# Redesigning a minibinder for an anti-sigma factor antagonist

The target is an anti-sigma factor antagonist from Micromonosporaceae.

Target sequence: MDNAIRTTVADDGTVTVTVLGEIDYSRADDVAQSIRDALIDWSATLVRVDLRDASFIDSTGLGALIEGYRDVTERGGQFLVVNPTESFRRVLDVTGLAGFFGLISSSAGGAIDEARPERTSATGA

Starting binder: GLLDALKAALKVVRKVKRSGGKYLKELMVAMNRLLAARVRAEEEGEPALGKLRPEDVMDVFYYYYKARKVPKKHIDNLEKAVEKNISLAEN

Computed backbone of the complex, before any changes:
Amino acid sequence: MDNAIRTTVADDGTVTVTVLGEIDYSRADDVAQSIRDALIDWSATLVRVDLRDASFIDSTGLGALIEGYRDVTERGGQFLVVNPTESFRRVLDVTGLAGFFGLISSSAGGAIDEARPERTSATGA
Amino acid sequence: GLLDALKAALKVVRKVKRSGGKYLKELMVAMNRLLAARVRAEEEGEPALGKLRPEDVMDVFYYYYKARKVPKKHIDNLEKAVEKNISLAEN
Repeated sequence: MDNAIRTTVADDGTVTVTVLGEIDYSRADDVAQSIRDALIDWSATLVRVDLRDASFIDSTGLGALIEGYRDVTERGGQFLVVNPTESFRRVLDVTGLAGFFGLISSSAGGAIDEARPERTSATGA
Repeated sequence: GLLDALKAALKVVRKVKRSGGKYLKELMVAMNRLLAARVRAEEEGEPALGKLRPEDVMDVFYYYYKARKVPKKHIDNLEKAVEKNISLAEN
């Protein structure tokens, strides 16, 4: 219940590690291990960490993502973070890590996606 | 605001240096506050001057997470980065 990390493999060999709940000091090692397992068990060349259901990430959770990034790129793979909360995305932006995690040019809620900031008018606008 | 958060972080970094590596929990609190202040400055339309380099952040967070200790060289690098950002924000 407290360890909701799921790994899925797409047809093209992309491995997605989906994290649910909080990533704090007590769970950071599990996240890092799941990313390493994706490399070992599936020989992944693209690892995506999906944060759509992650409710909170502190500095230790950031550390776990940094470890995963290093593990994947040391093997020549790509490491992406997708669906970060707005608050976490802002942390990635001010730390300069957004680009390392693949968020600069096609972020989930970034400047290139105009469909999200859309008109603030009522639904009939 | 952002300059105040940068100055507060610098005080804690120097406290960590003077104590030989104590007060790292206080440093992480100061870093979180600095990042929040930077986000708020961007939301309020202020220039995003004084960004920390990803390497300076990565090394401190990585070692704190892995060992609850941060090598002196990384504390020194963070100090220099924060000092540079204060200088940019004041001028």

Every structure and every effect on binding described here is a computational prediction, not a measurement.

## L35P

Scoring of L35P against the target places its predicted binding below that of the starting design, our first reference. The binder's L35, in helix 2, rests against the target's V94 and T95. With proline there, no reliable complex emerges. Proline lacks a backbone NH to hydrogen-bond within the helix, so it probably distorts this segment as well as removing a greasy contact.

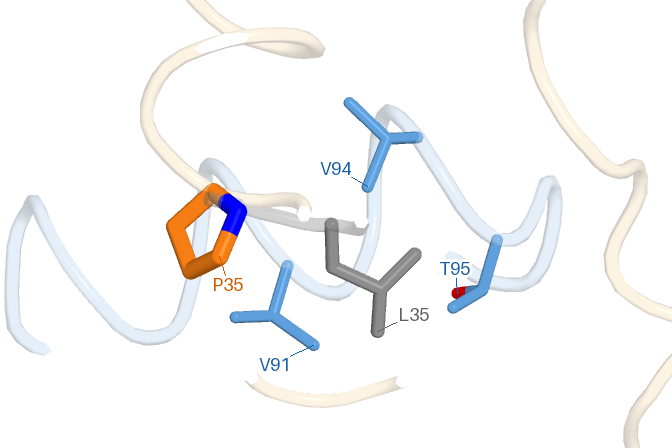
L35P, laid onto the earlier pose near target V91, V94 and T95, with the old side chain gray, the new one orange and target residues blue. Throughout, dashed lines are the polar contacts of just the one model drawn; only those that persist from model to model count as bonds in the text.

## E43L + K51R

Predicted binding after E43L + K51R is weaker. In the reference, the binder's E43 in helix 2 forms a salt bridge with target R90, while K51 in helix 3 has no consistent partner. The candidate gives up that bridge and has no dependable pose, but the two replacements cannot be judged separately.

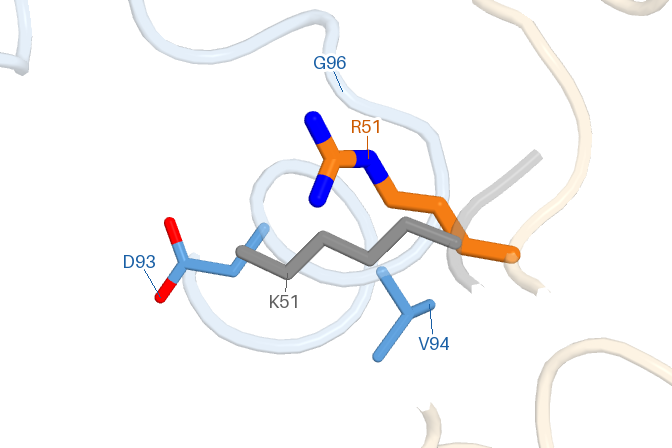
K51R, with target D93, V94 and G96.

## R38E + M58K + K66I

In silico, R38E + M58K + K66I should lower affinity, and the binder's placement becomes uncertain. R38 had touched target V94, and K66 had paired with target E67, though close to the like-charged R36. The binder's M58, in helix 4, had nestled against the target's I66, L97 and F100. Putting a lysine's charge in that oily patch is one plausible cost among several.

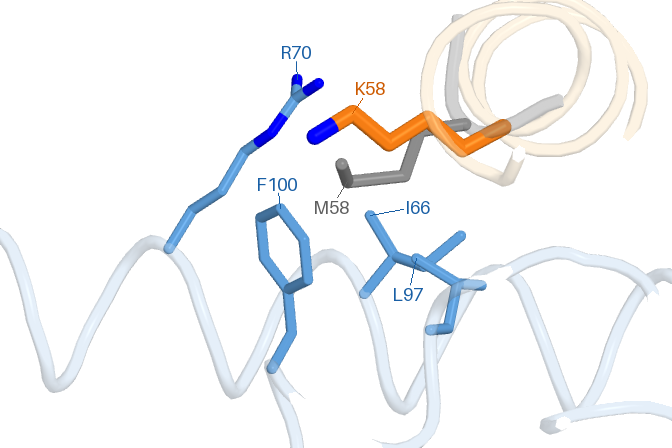
M58K, laid onto the earlier pose beside target I66, R70, L97 and F100.

## E43L + D59N + Y65R

E43L + D59N + Y65R appears highly beneficial to predicted binding and becomes the reference. The binder's L43 leans on target R90 where glutamate formed a salt bridge, and N59 likewise trades a salt bridge with target R70 for a hydrogen bond.

In helix 4, Y65 had hydrogen-bonded to the target's A28 and D29 while lying across T60, G63 and A64. Arginine keeps the G63 and A64 contacts and bridges two target acids, D29 and E67. The binder's K66 also gains a bridge to target D71, while R68 loses touch with target Y25. The charge pairing looks suitable, but the gain belongs to the three replacements together.

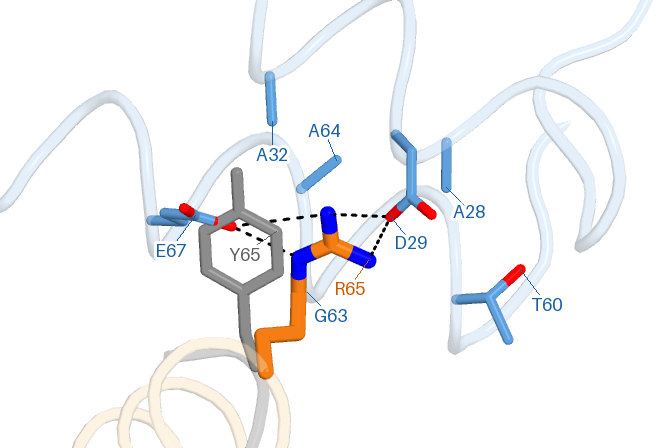
Y65R, with the old binder laid onto the new pose near target D29, G63, A64 and E67.

## L35M + R38I + R65Y

Swapped into the reference, L35M + R38I + R65Y severely impairs modelled binding. The binder's L35 and R38 had met target T95 and V94, and R65 had bridged target D29 and E67. The candidate disturbs both helices at once and yields no trustworthy pose, leaving the cause open.

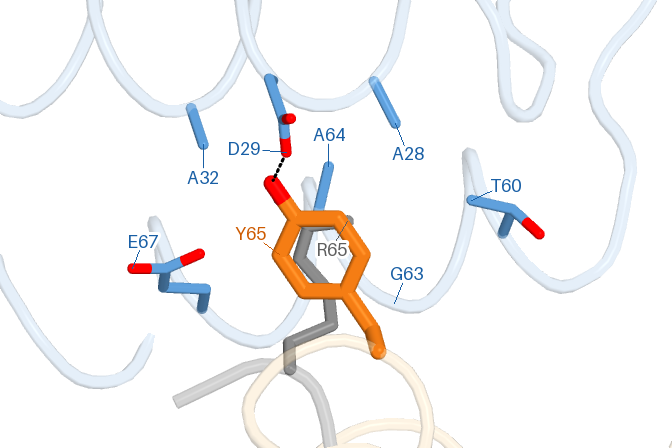
R65Y, with target residues including D29, G63, A64 and E67.

## E42R + M58I

E42R + M58I, compared with the reference, is predicted to reduce affinity sharply, with no settled complex. The binder's E42 only grazes target R90 and V94, but an arginine there might repel R90. M58 reaches the target's I66, Y69, L97 and F100, a patch that the shorter, branched isoleucine may fill poorly.

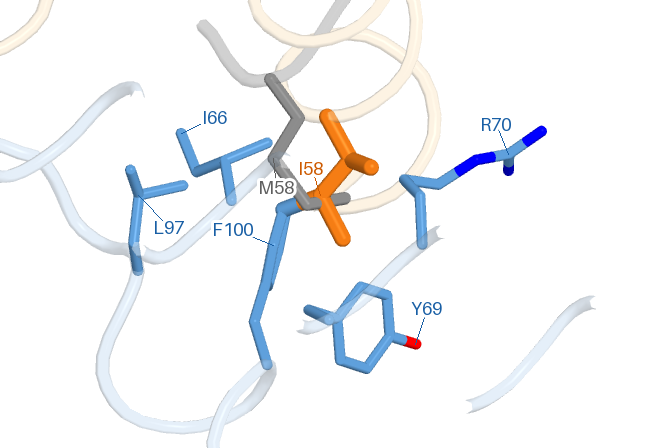
M58I, with target I66, Y69, R70, L97 and F100.

## L35Q

Scoring of L35Q puts its predicted binding far below the reference. The binder's leucine sits against target T95, and with glutamine the binder finds no convincing position. Glutamine is comfortable in helices, so the likely problem is a polar amide on a face that needs a hydrophobic side chain.

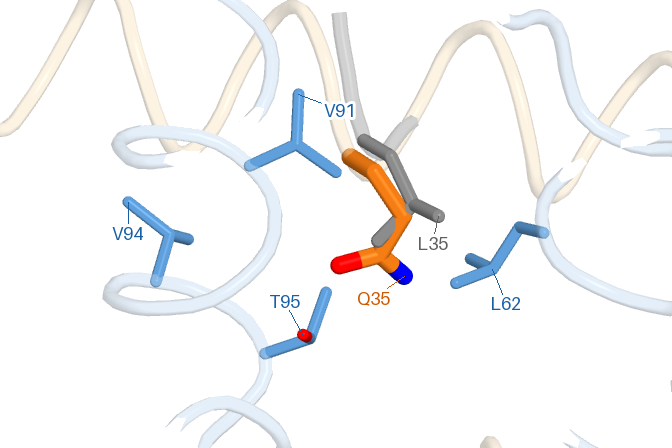
L35Q, with target L62, V91, V94 and T95.

## M58F + R65Y

Computed binding after M58F + R65Y is much stronger, making this the new reference. The binder's F58 keeps methionine's contacts with target I66, Y69, L97 and F100 and adds R70. A broad, rigid ring plausibly fills this hydrophobic site better.

Y65 surrenders arginine's salt bridges but hydrogen-bonds to target D29 and covers A32, T60, G63, A64 and E67, where the small glycine and alanines leave room for a ring. Helix 2 adjusts too: the binder's M28 meets target Y25 and N32 meets D58, while L35 and R38 ease away from T95 and V94. R65Y also featured in an earlier losing candidate, so its effect cannot be read apart from its companions.

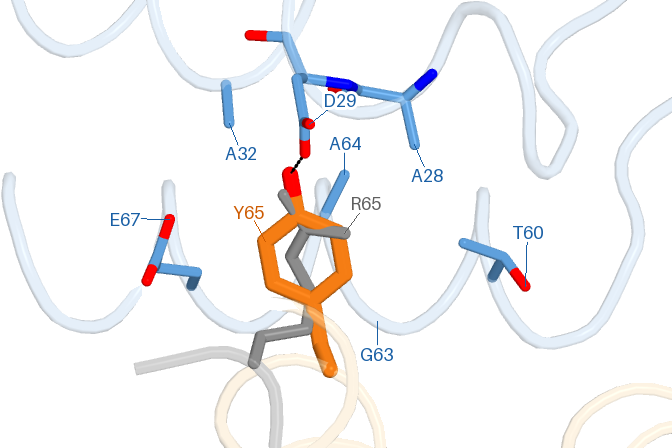
R65Y, with target residues including D29, A32, T60, G63, A64 and E67.

## L43E

In silico, L43E should lower affinity substantially. The binder's L43 only brushes target R90 and V94, and restoring the glutamate that once paired with R90 leaves no credible pose. The contacts do not explain so large a loss. Still, this single replacement shows that leucine is preferred to glutamate in the present design.

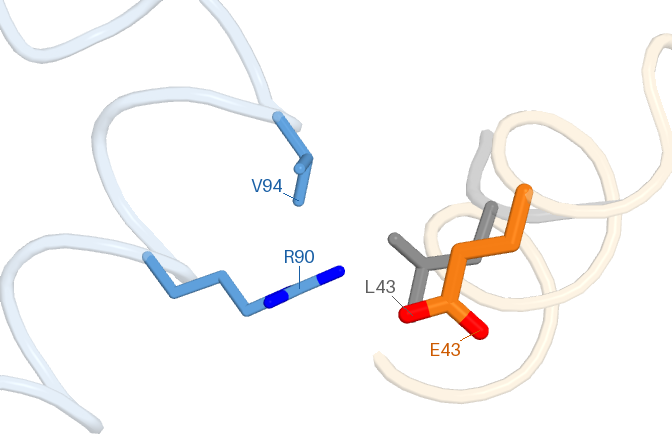
L43E, laid onto the earlier pose near target R90 and V94.

## E55W + K69V

E55W + K69V appears very detrimental to predicted binding, and the complex is no longer well defined. The binder's E55 has only glancing contact with target F100, while K69, in a loop, forms a salt bridge with target E67. Valine cannot keep that bridge, and tryptophan may crowd the interface's edge.

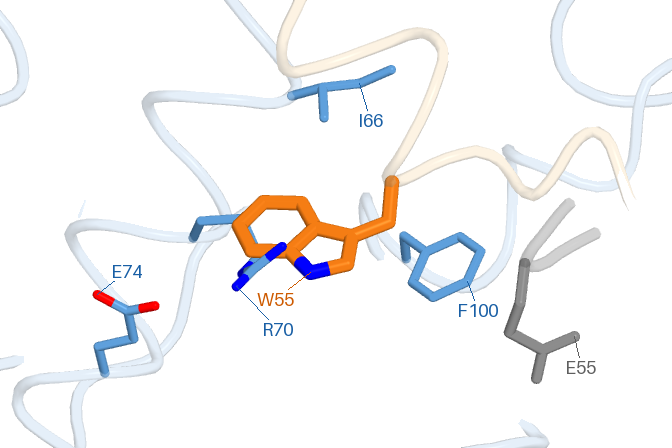
E55W, laid onto the earlier pose near target I66, R70, E74 and F100.

## F61M + K69I

Introduced into the reference, F61M + K69I greatly impairs computed binding. The binder's F61, in helix 4, lies against target S59 and L62, and flexible methionine may be a poor substitute for its flat ring. K69's bridge to target E67 is also removed. Without a reliable pose, either could be responsible.

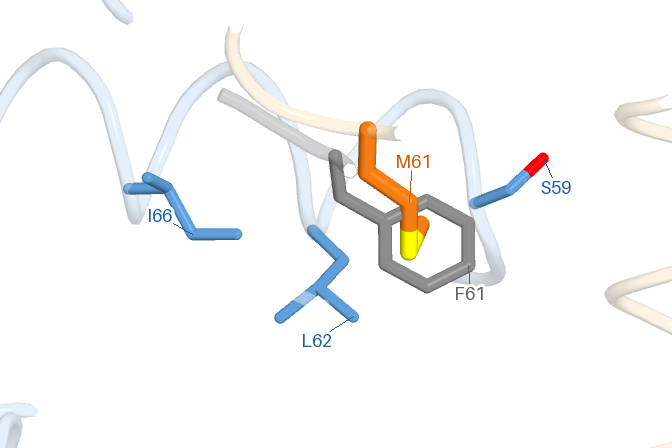
F61M, with target S59, L62 and I66.

## N32D + K69I

N32D + K69I is predicted to reduce affinity markedly relative to the reference. The binder's N32, in helix 2, touches target D58 and hydrogen-bonds with S59. Aspartate keeps some of that bonding but puts a negative charge beside D58, which probably repels it. I69 makes no lasting contact where lysine bridged target E67, and the binder's L35 slips from target S59 and L62 toward T95. Both replacements appear to worsen the charge match.

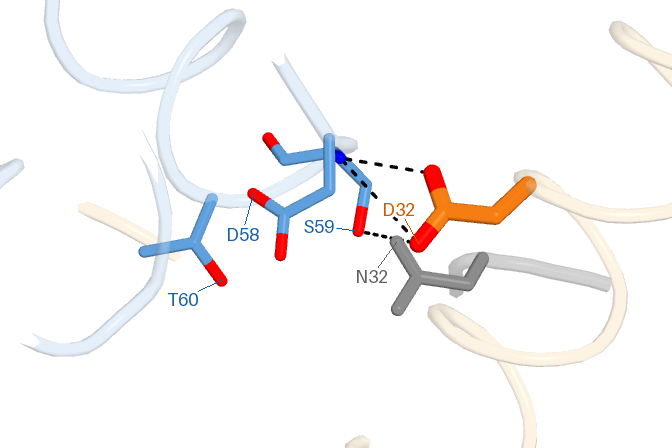
N32D, with target D58, S59 and T60.

## L24I + F58W + R68M

Scoring of L24I + F58W + R68M places its predicted binding below the reference. The binder's position 24 loses a faint contact with target Y25, while W58 touches the same five target residues as phenylalanine. The clearest change is at binder position 68. Arginine had hydrogen-bonded to the target's Y25 backbone, touched T60 and bridged D29, whereas methionine merely rests on Y25. Those lost polar contacts may explain the decline, though tryptophan's bulk could contribute.

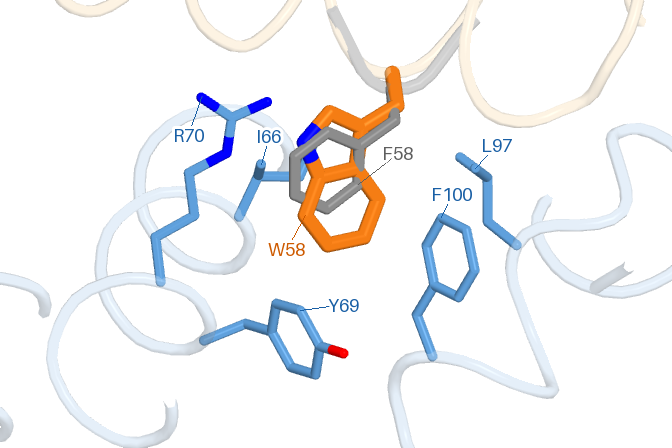
F58W, with target I66, Y69, R70, L97 and F100.

## R38M

Modelled binding after R38M is stronger, and this candidate becomes the reference. The binder's R38 had only skimmed target V94 and T95. Methionine settles against T95, although the neighbouring V39 loses contact with target V94. An uncharged, flexible chain probably suits this largely nonpolar surface better than an arginine with no acidic partner there.

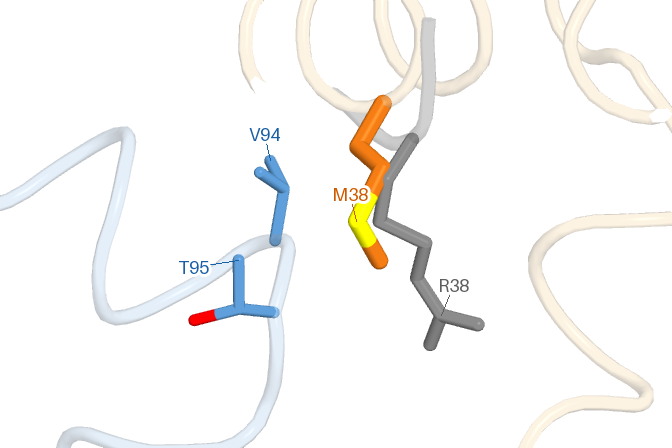
R38M, with target V94 and T95.

## Y62K + Y64D

In silico, Y62K + Y64D should lower affinity drastically, and no dependable pose remains. The binder's Y62 covers target I66, E67 and R70, while Y64 lies against S59 and T60 and hydrogen-bonds to T60. Exchanging both rings for charges probably strips much of helix 4's contact surface.

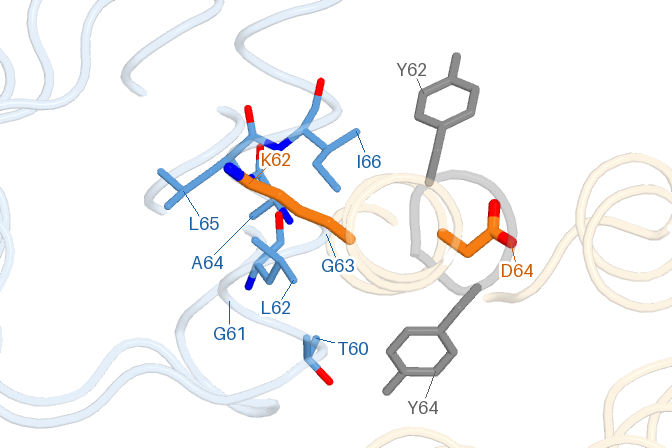
Y62K + Y64D, laid onto the earlier pose along target T60 through I66.

## M38F + F58M + F61T

M38F + F58M + F61T appears strongly detrimental to predicted binding, with the binder's placement unresolved. Phenylalanine may be too rigid where M38 meets target T95. The other replacements remove the binder's rings from the target's I66/L97/F100 patch and from S59 and L62. Their individual costs are unknown.

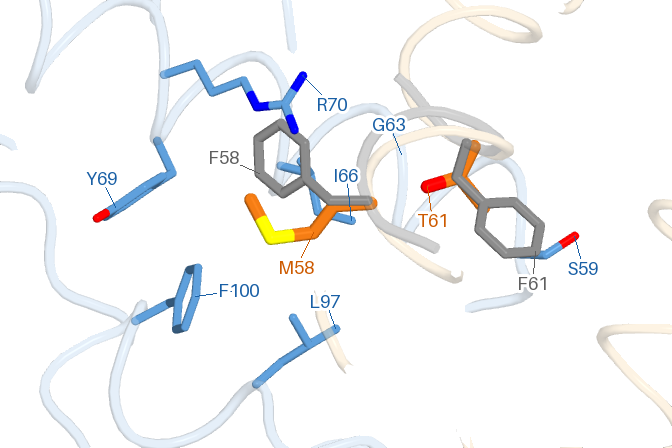
F58M + F61T, with target residues including S59, I66, L97 and F100.

## The resulting design

The best design is the R38M candidate, which carries R38M + E43L + M58F + D59N relative to the start, with tyrosine back at position 65. Its modelled interface is confident, and its predicted binding is far better than the starting binder's.

Final binder: GLLDALKAALKVVRKVKRSGGKYLKELMVAMNRLLAAMVRAELEGEPALGKLRPEDVFNVFYYYYKARKVPKKHIDNLEKAVEKNISLAEN

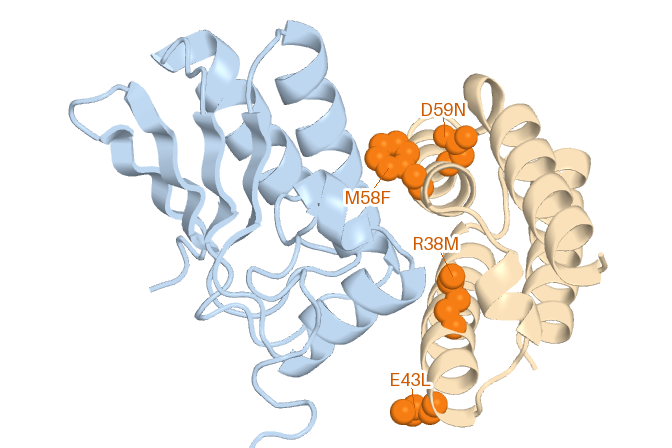
The final complex, with the target pale blue, the binder pale orange and side chains that differ from the start as orange spheres.

## What this target wants

The predictions favor an aromatic face on the binder's helix 4: F58 in the target's I66/Y69/L97/F100 patch, F61 against L62, Y62 over I66 and R70, Y64 beside T60, and Y65 across G63 and A64. On helix 2 they favor hydrophobic side chains, with L35 against target L62 and V91, M38 against T95, and leucine over glutamate at 43. Only the preferences at 35, 38 and 43 come from single replacements.

Around this core, they favor a neutral hydrogen-bonding residue at binder position 32 near target D58 and S59, and positive charges at 66, 68 and 69 facing target E67 and D29. They argue against proline or glutamine at 35, an acid at 32 or 43, charges in place of the helix 4 rings, and hydrophobic residues in place of R68 or K69.